# A minibinder for Falsiroseomonas bella Cu-Zn superoxide dismutase

The binder covers a surface made mostly of loops, plus a short helical stretch, on the Cu-Zn superoxide dismutase of Falsiroseomonas bella. Acidic side chains and arginines lie there among glycines, prolines and exposed backbone. All structures and binding effects described here are computed, and none has been measured.

Target sequence: MRKAFGLAFLLSLPLAAGTQAQAGLQPQLPEGTPQAQGSFIDPKGERIGSAHLADTPNGVLITVELRNLPPGVHAFHVHETGRCEADGGFRSAGGHYAPRGHQHGYLVQGGAHAGDMPNQQVGEDGMLRAQVMNDKVTLRPGEASLLDRDGSAIVLHAQADDHRSQPAGDAGGRIACAVIERRG

Starting minibinder: YYYNYKNYRMIKAMRRIAYERAGDPDSPLGQFLRELEAGDADDPELRARLIRKYGRYFRPYRKEL

A model of the two together, with the target as the first chain:
């Protein structure tokens, strides 16, 4: 049975001593803002980072921090199933989250999937720190919910998404996966 | 590639049910998962083929689809 992780960084003291939370999120979200979190694991099953998600009036703000990644440009997607089984190369997460259909990619008429997001860049230190706004999904109930019956996952790929190749942007294997879980 | 929304939703439900119900990996539901995960999960032709091949084994769970 897999355990849900991601609480140690969220329990930091709220003191204004200039210490920032691990996820970089400021704690003063409007009361009742839906939130979610995830713990990234690599293909060996080792924890390498975290995600925080907040359902803002303008979309879901996704904040991620990962380490031990190969430098370069990596595809970054929401996948349709909340399962991150490293033994199977994270194929357990399924394909890109596409509750309203569409073809893959920003560069294709009839794209993109709701789970398609911009590529992420990793520097020579192996670190990724990023914020991405996804206004095609929600943490509230509904058709595009990331917290639906199947759950969802955030996946980083070995290669860049070319934003047009069908069905998934020719992004290569999956090098990190985080199950999206309600926070709270 | 042609996107078939019905097949997308059906495969999502079948995957969920198979993970929940397939205790034996050699059962039809377990075989479905292995074939699905051996292929490209974003491929519409794979989805259509697996629905045709395995759909009958999900009849007992049709209220959960």
């Amino acid at each position: 049975m897999r355990k849900a992780f991601g609480l140690a960084f969220l329990l930091s003291l709220p003191l204004a001593a200039g210490t920032q939370a691990q996820a970089g999120l400021q704690p003063q979200l409007p009361e009742g803002t839906p939130q979610a979190q995830g713990s990234f694991i690599d293909p060996k099953g080792e924890r390498i980072g975290s995600a925080h998600l907040a359902d803002t009036p303008n979309g879901v703000l996704i904040t991620v921090e990962l380490r031990n990644l190969p430098p370069g440009v990596h595809a970054f997607h929401v996948h349709e199933t909340g399962r991150c089984e490293a033994d199977g190369g994270f194929r357990s997460a399924g394909g890109h989250y596409a509750p309203r259909g569409h073809q893959h990619g920003y560069l294709v008429q009839g794209g993109a999937h709701a789970g398609d997001m911009p590529n992420q860049q990793v520097g020579e230190d192996g670190m990724l720190r990023a914020q991405v706004m996804n206004d095609k999904v929600t943490l509230r109930p509904g058709e595009a919910s990331l917290l639906d019956r199947d759950g969802s996952a955030i996946v980083l790929h070995a290669q860049a998404d070319d934003h047009r190749s069908q069905p998934a942007g020719d992004a290569g294997g999956r090098i990190a996966c985080a199950v999206i879980e309600r926070r709270g | 590639y042609y996107y078939n929304y019905k097949n997308y939703r059906m495969i999502k439900a079948m995957r969920r049910i198979a993970y929940e119900r397939a205790g034996d990996p050699d059962s039809p539901l377990g075989q479905f998962l292995r074939e699905l995960e051996a292929g490209d999960a974003d491929d519409p032709e794979l989805r259509a083929r697996l629905i045709r091949k395995y759909g009958r084994y999900f009849r007992p769970y049709r209220k959960e689809l």

The binder has 65 residues, and every residue mentioned with a higher number belongs to the target. Each design modifies the current lead, initially the starting sequence, and is compared with it.

## The edges of the patch

The first design combines Y3V and E37R, and is far less likely to bind, by the model. In the starting complex, binder Y3 hydrogen-bonds to the target's A98 backbone and rests against G101, while E37 in helix 2 lies along target R91, its backbone making a hydrogen bond there. The variant has no reliable pose. Valine lacks tyrosine's reach, and arginine brings like charge toward R91, so either could be responsible.

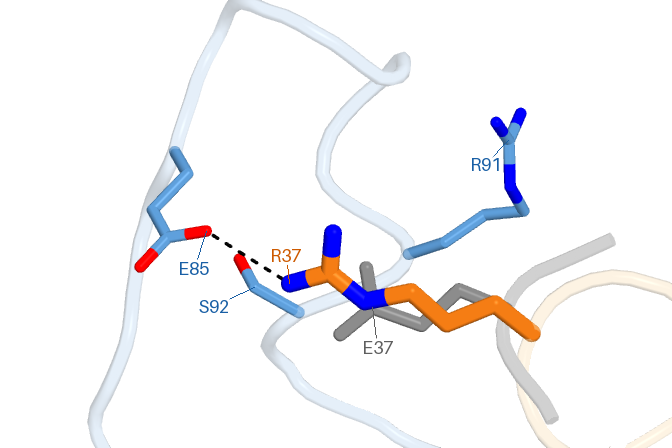
E37R near target E85, R91 and S92, with the old side chain in gray, the new one in orange and target residues in blue. Each close-up shows one of several predicted models, with close polar atoms joined by dashes; a bond that most other predictions lack is treated as absent in the text.

Y19W with D42I scores far below the current lead. Binder Y19 had leaned on target R83 and S92, and loop residue D42 had nestled against G95, H96, P167 and A168, hydrogen-bonding to the H96 backbone. The model cannot place this variant with confidence. Isoleucine's side chain cannot hydrogen-bond, and tryptophan may be too bulky.

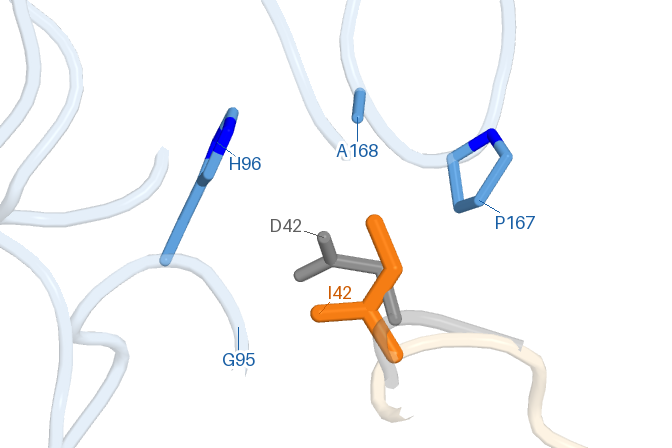
D42I, overlaid on the earlier pose, with target G95, H96, P167 and A168.

E37W alone is predicted to be damaging. No dependable pose replaces the old contact with target R91, but the result suggests that a large neutral ring suits this arginine less well than glutamate does.

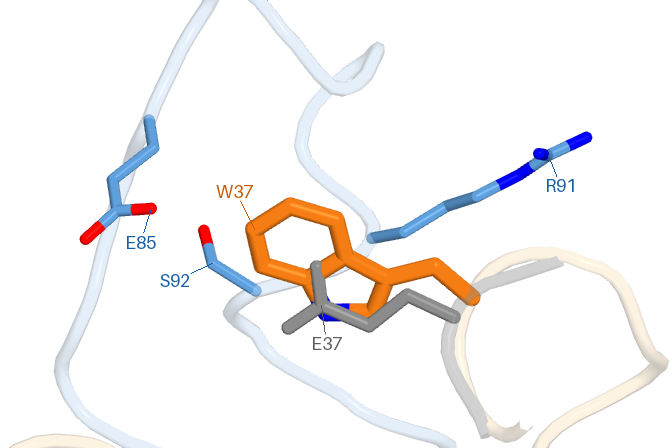
E37W beside target E85, R91 and S92.

## Helix 1 and the loop after helix 2

Together, Y8I, R16K and D43Y make binding much less likely in the model, leaving the pose uncertain. Binder Y8 had hydrogen-bonded to target E80 and the A98 backbone, R16 had formed a salt bridge with D150, and D43 had only grazed P167. Losing the tyrosine's ring and hydroxyl is a plausible cause, though the other substitutions could contribute.

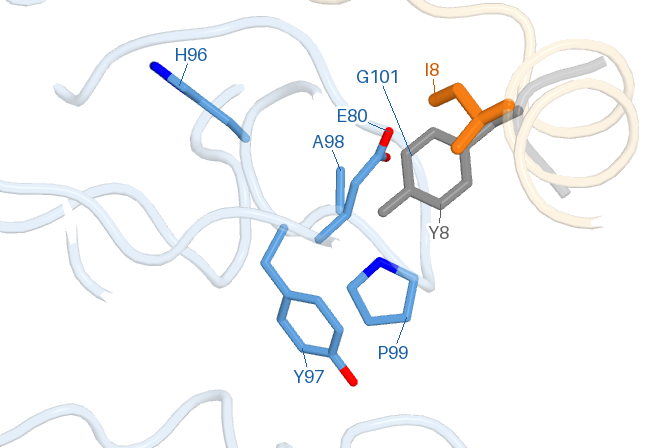
Y8I facing target E80, Y97, A98 and P99.

K6E is predicted to be tolerated, scoring about level with the current lead, and is not kept. Neither side chain at this helix 1 position holds a contact with the target, which may be why reversing the charge matters little. Elsewhere, binder Y3 and Y8 pick up contacts with target P99, and Y19 with E85, to no net benefit.

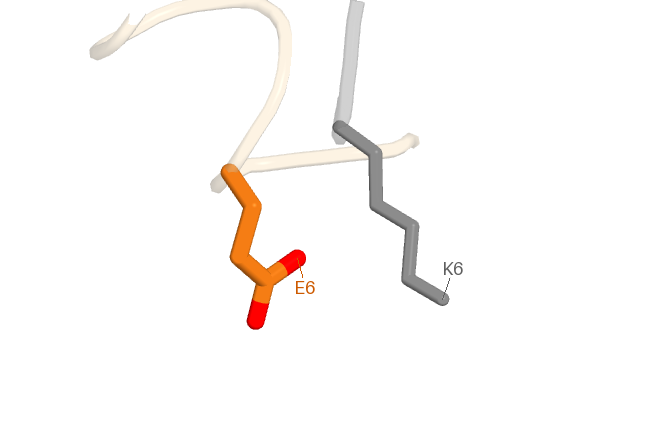
K6E, with no target residue near enough to draw.

A design carrying R15V, Y19W and D42S falls far below the current lead and has no convincing pose. Binder R15 had made a salt bridge to target E80 and a hydrogen bond to T81, and valine can do neither. The contacts of Y19 and D42 are also disturbed, so the cost cannot be apportioned.

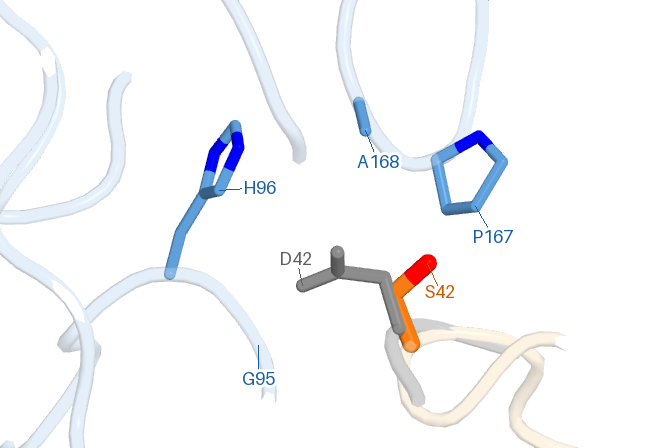
D42S, superimposed on the earlier pose, near target G95, H96, P167 and A168.

By itself, R15N is predicted to be severely damaging. The model no longer settles on a complex. Asparagine is polar but short and neutral, so the site by target E80 and T81 appears to need arginine's reach, its charge, or both.

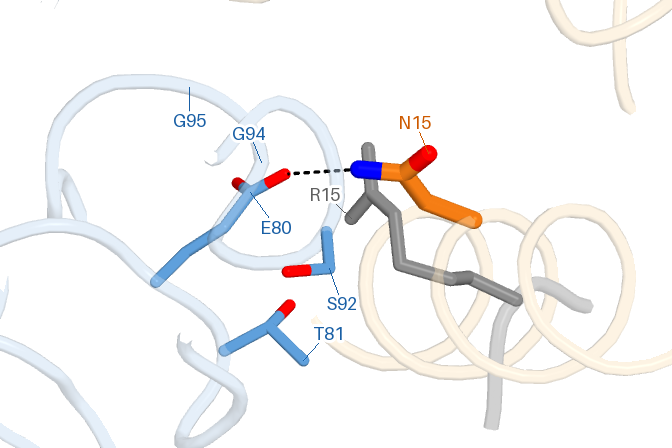
R15N near target E80, T81 and S92.

The combination of Y5A, D42N and E45A is more likely to bind, by the model, and becomes the current lead. Alanine at binder position 5 gives up the tyrosine's contacts with target P99, R100 and E143, while Y3 and Y8 gain contacts with P99. N42 keeps the hydrogen bond to the H96 backbone and still fits against G95 and P167, so aspartate's charge seems dispensable. Position 45 in helix 3 stays clear of the target. No substitution can be credited individually.

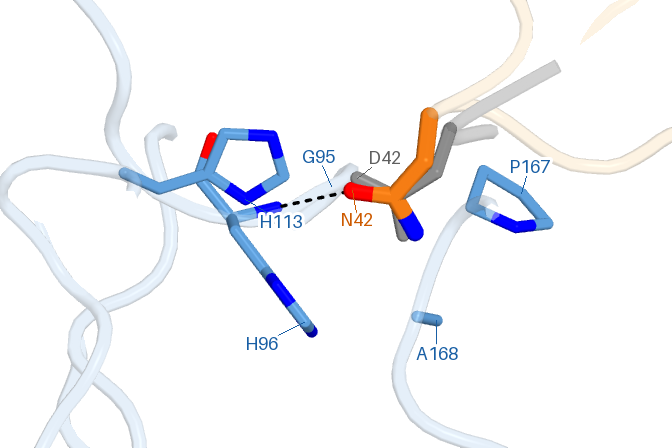
D42N among target G95, H96, H113, P167 and A168.

## The acidic site and its neighbors

K12R scores above the current lead and is carried forward. In helix 1, the lysine had lain against target E80 and formed salt bridges with D148 and D150. Arginine keeps the D148 bridge, still touches D150, and adds hydrogen bonds to the E80 and G151 backbones along with contact to Y97. Its broad guanidinium group probably helps by engaging an acid and backbone carbonyls at once.

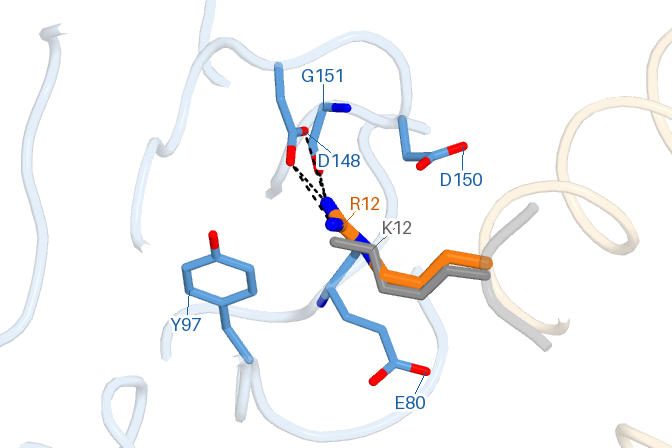
K12R among target E80, Y97, D148, D150 and G151.

R15A, E37D and E64K together are predicted to be very damaging, and yield no trustworthy pose. Alanine removes the side chain that reached target E80 and T81, and aspartate shortens the one against R91. Lysine puts positive charge near R149, to which binder residue 64 had hydrogen-bonded through its backbone. Given the R15N result, losing R15 could be enough.

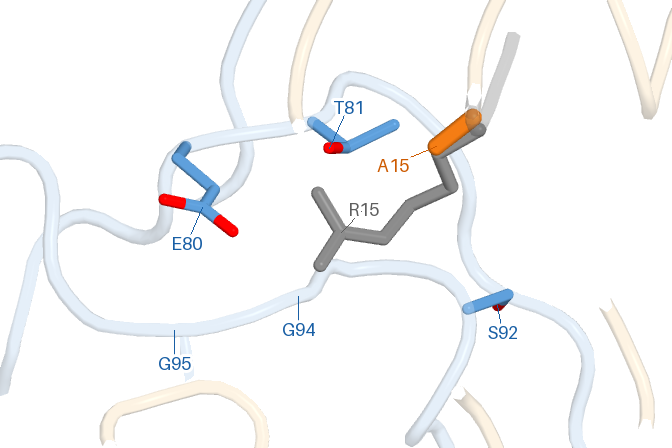
R15A near target E80, T81 and S92.

With R12I, A41L and E64I, the design is far less likely to bind, by the model, and its placement is unresolved. Binder A41 had only brushed target E80, G94 and G95, and E64 had met R149 through its backbone. R12 is the likeliest loss, since isoleucine would bring a hydrocarbon into a site lined with acids and carbonyls.

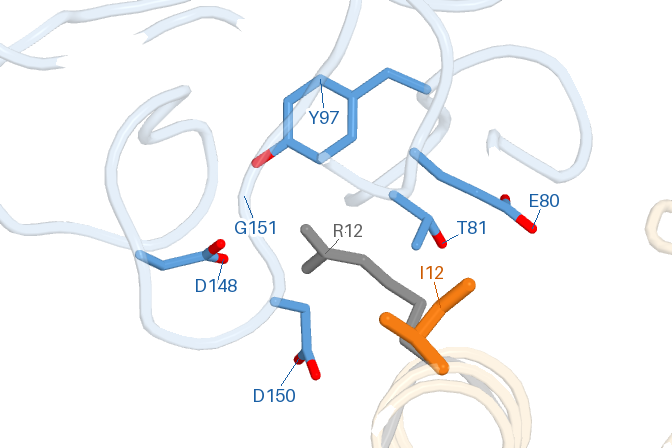
R12I, laid over the earlier pose, with target E80, D148, D150 and G151.

R15A, E37W and A41R score far below the current lead, although this time there is a pose to inspect. Binder A15 loses touch with the target, W37 still lies against R91, and the new R41 forms a salt bridge with E80. Binder Y19 and K63 gain hydrogen bonds, while D40 leaves target P167. Supplying E80 with an arginine from the loop evidently does not offset the other substitutions.

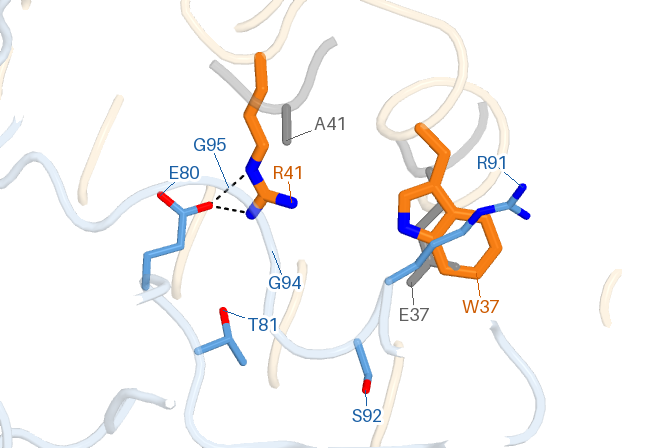
A41R and E37W with target E80, R91 and G94.

## The binder's periphery and the far end of helix 1

Y2N, I11T and R34K are predicted to be advantageous as a set, giving a new current lead. None of these positions has a lasting target contact before or after. Binder R47 in helix 3 gains a salt bridge to target E80, while Y8 loses its hydrogen bond to E80 and R15 its bond to T81. A small shift in fold or docking is possible, but the contacts do not clearly explain the gain.

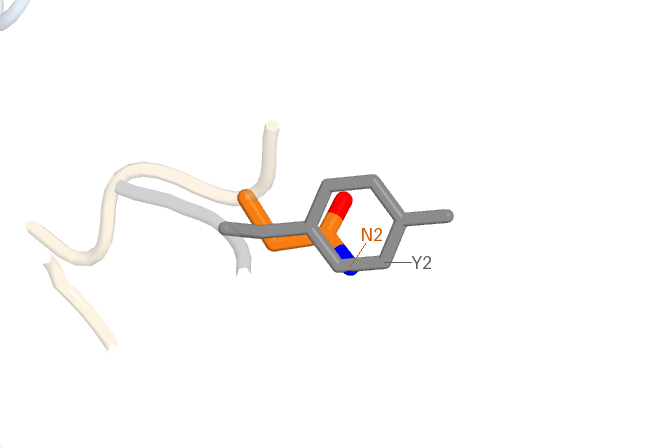
Y2N, with no target residue within drawing range.

Pairing R12Y with Y19Q drops the design far below the current lead, with no credible pose. Tyrosine cannot reproduce the salt bridges from binder R12 to target D148 and D150. Glutamine removes the ring that lay against R83, E85 and S92. Either loss could matter.

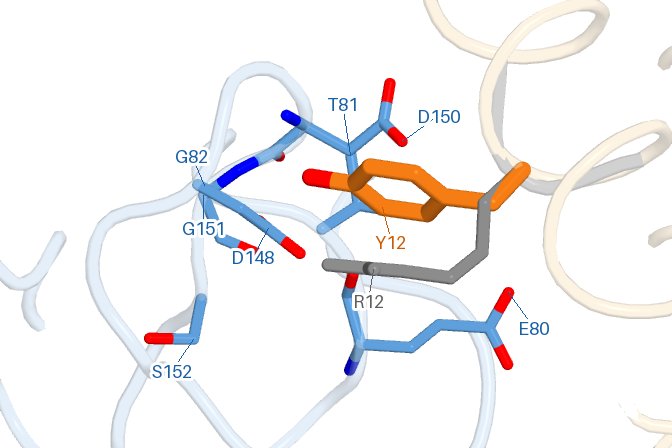
R12Y, overlaid on the earlier pose, near target E80, D148, D150 and G151.

K63H leaves the modelled likelihood of binding essentially unchanged and is not retained. Both side chains in the binder's tail merely skim target R149, so little seems to depend on them. Binder Y3 gains a hydrogen bond to the A98 backbone without apparent benefit.

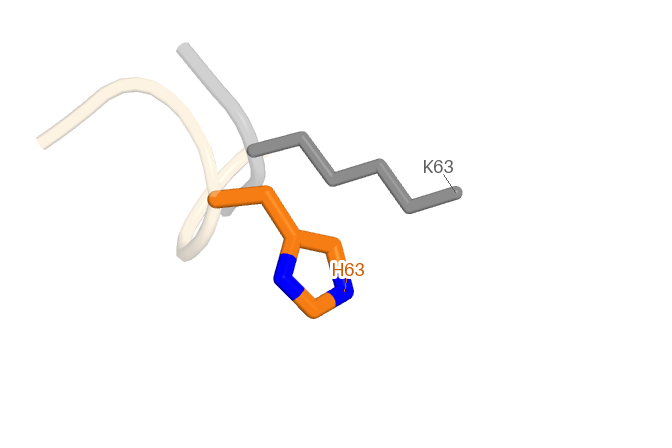
K63H, with no target residue close enough to show.

The model rates R15L with Y19L much less likely to bind and finds no firm pose. In the current lead, binder R15 rests against target T81, and Y19 against R83, E85 and S92. Leucine offers nonpolar bulk, which seems a poor match for this polar stretch, though the positions are not tested separately here.

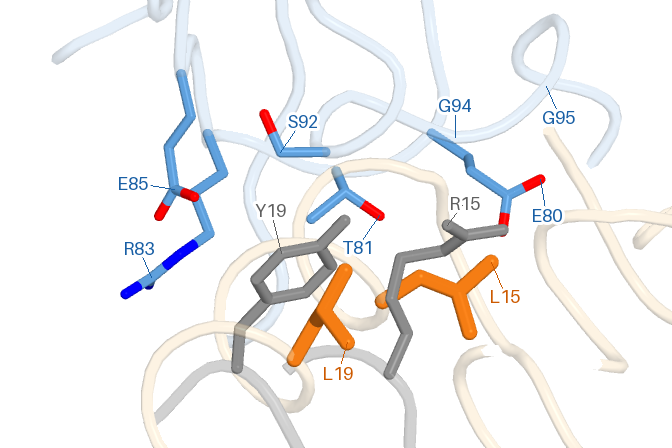
R15L and Y19L, placed on the earlier pose, with target E80, T81, R83, E85 and S92.

R16Q, E20K and E64Q are predicted to be strongly damaging together. Binder Q16 still touches target D150 but loses the salt bridge and the contact with R149. K20 loses glutamate's faint contact with R83, while Q64 keeps the backbone hydrogen bond to R149. The D150 bridge may be worth more than relieving the repulsion between R16 and R149, although the other substitutions also remove acids near target arginines.

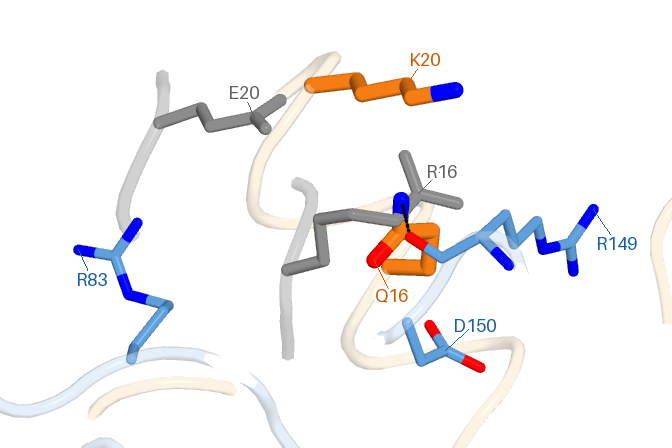
R16Q and E20K near target R83, R149 and D150.

K6E with N7I scores above the current lead and is kept. Neither helix 1 position holds a target contact, before or after. Binder N2 now hydrogen-bonds to the target's R100 backbone, N4 replaces Y3 against G101, and R15 trades close packing with T81 for a hydrogen bond. E64 loses its backbone bond to R149. K6E alone made no real difference earlier, which points toward N7I, but the background has changed and the effect appears indirect.

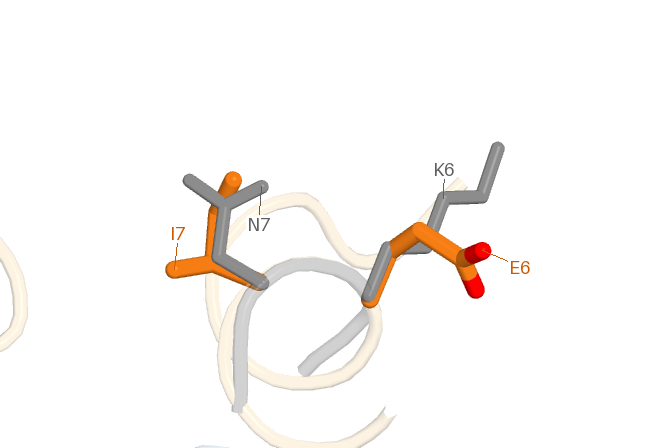
K6E and N7I, with the old binder laid onto the new pose and no target residue close enough to draw.

## What this surface wants

The best design overall carries Y2N, Y5A, K6E, N7I, I11T, K12R, R34K, D42N and E45A. It scores far above the start, and its predicted interface is confident.

Final sequence: YNYNAEIYRMTRAMRRIAYERAGDPDSPLGQFLKELEAGDANDPALRARLIRKYGRYFRPYRKEL

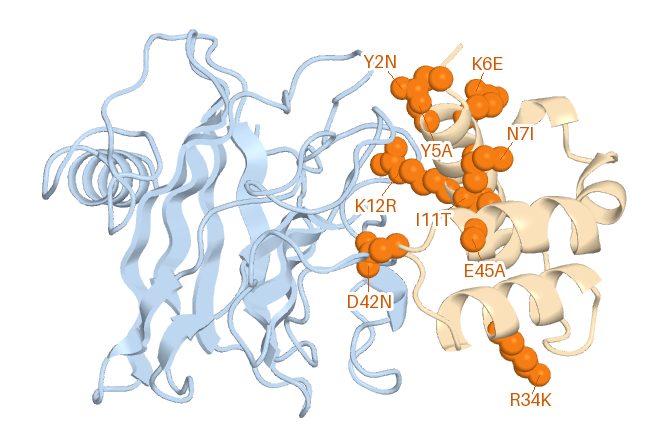
The final complex, with the target in pale blue, the binder in pale orange and side chains that differ from the start as orange spheres.

The predictions favor a helix that presents arginines to the target's acidic loops. Evidence is clearest for binder R12, which bridges D148 and D150 and bonds to nearby backbone, and for R15, which finally hydrogen-bonds to T81 and the S92 backbone. Every design replacing either arginine fares far worse. R16 adds a bridge to D150, and R47 one to E80.

Tyrosines flank this center, binder Y8 against target E80 and Y97 through P99, and Y19 against R83 and S92. Keeping them and R16 looks prudent, though each was only changed alongside other residues. Position 42 appears to suit aspartate or asparagine, bonded to the H96 backbone, while glutamates at 37 and 64 complement target R91 and R149.

The model argues against short or hydrophobic replacements for the central arginines, and against tryptophan at 37. It leaves more freedom at peripheral binder positions such as 2, 5, 6, 7 and 63, provided the polar center stays intact.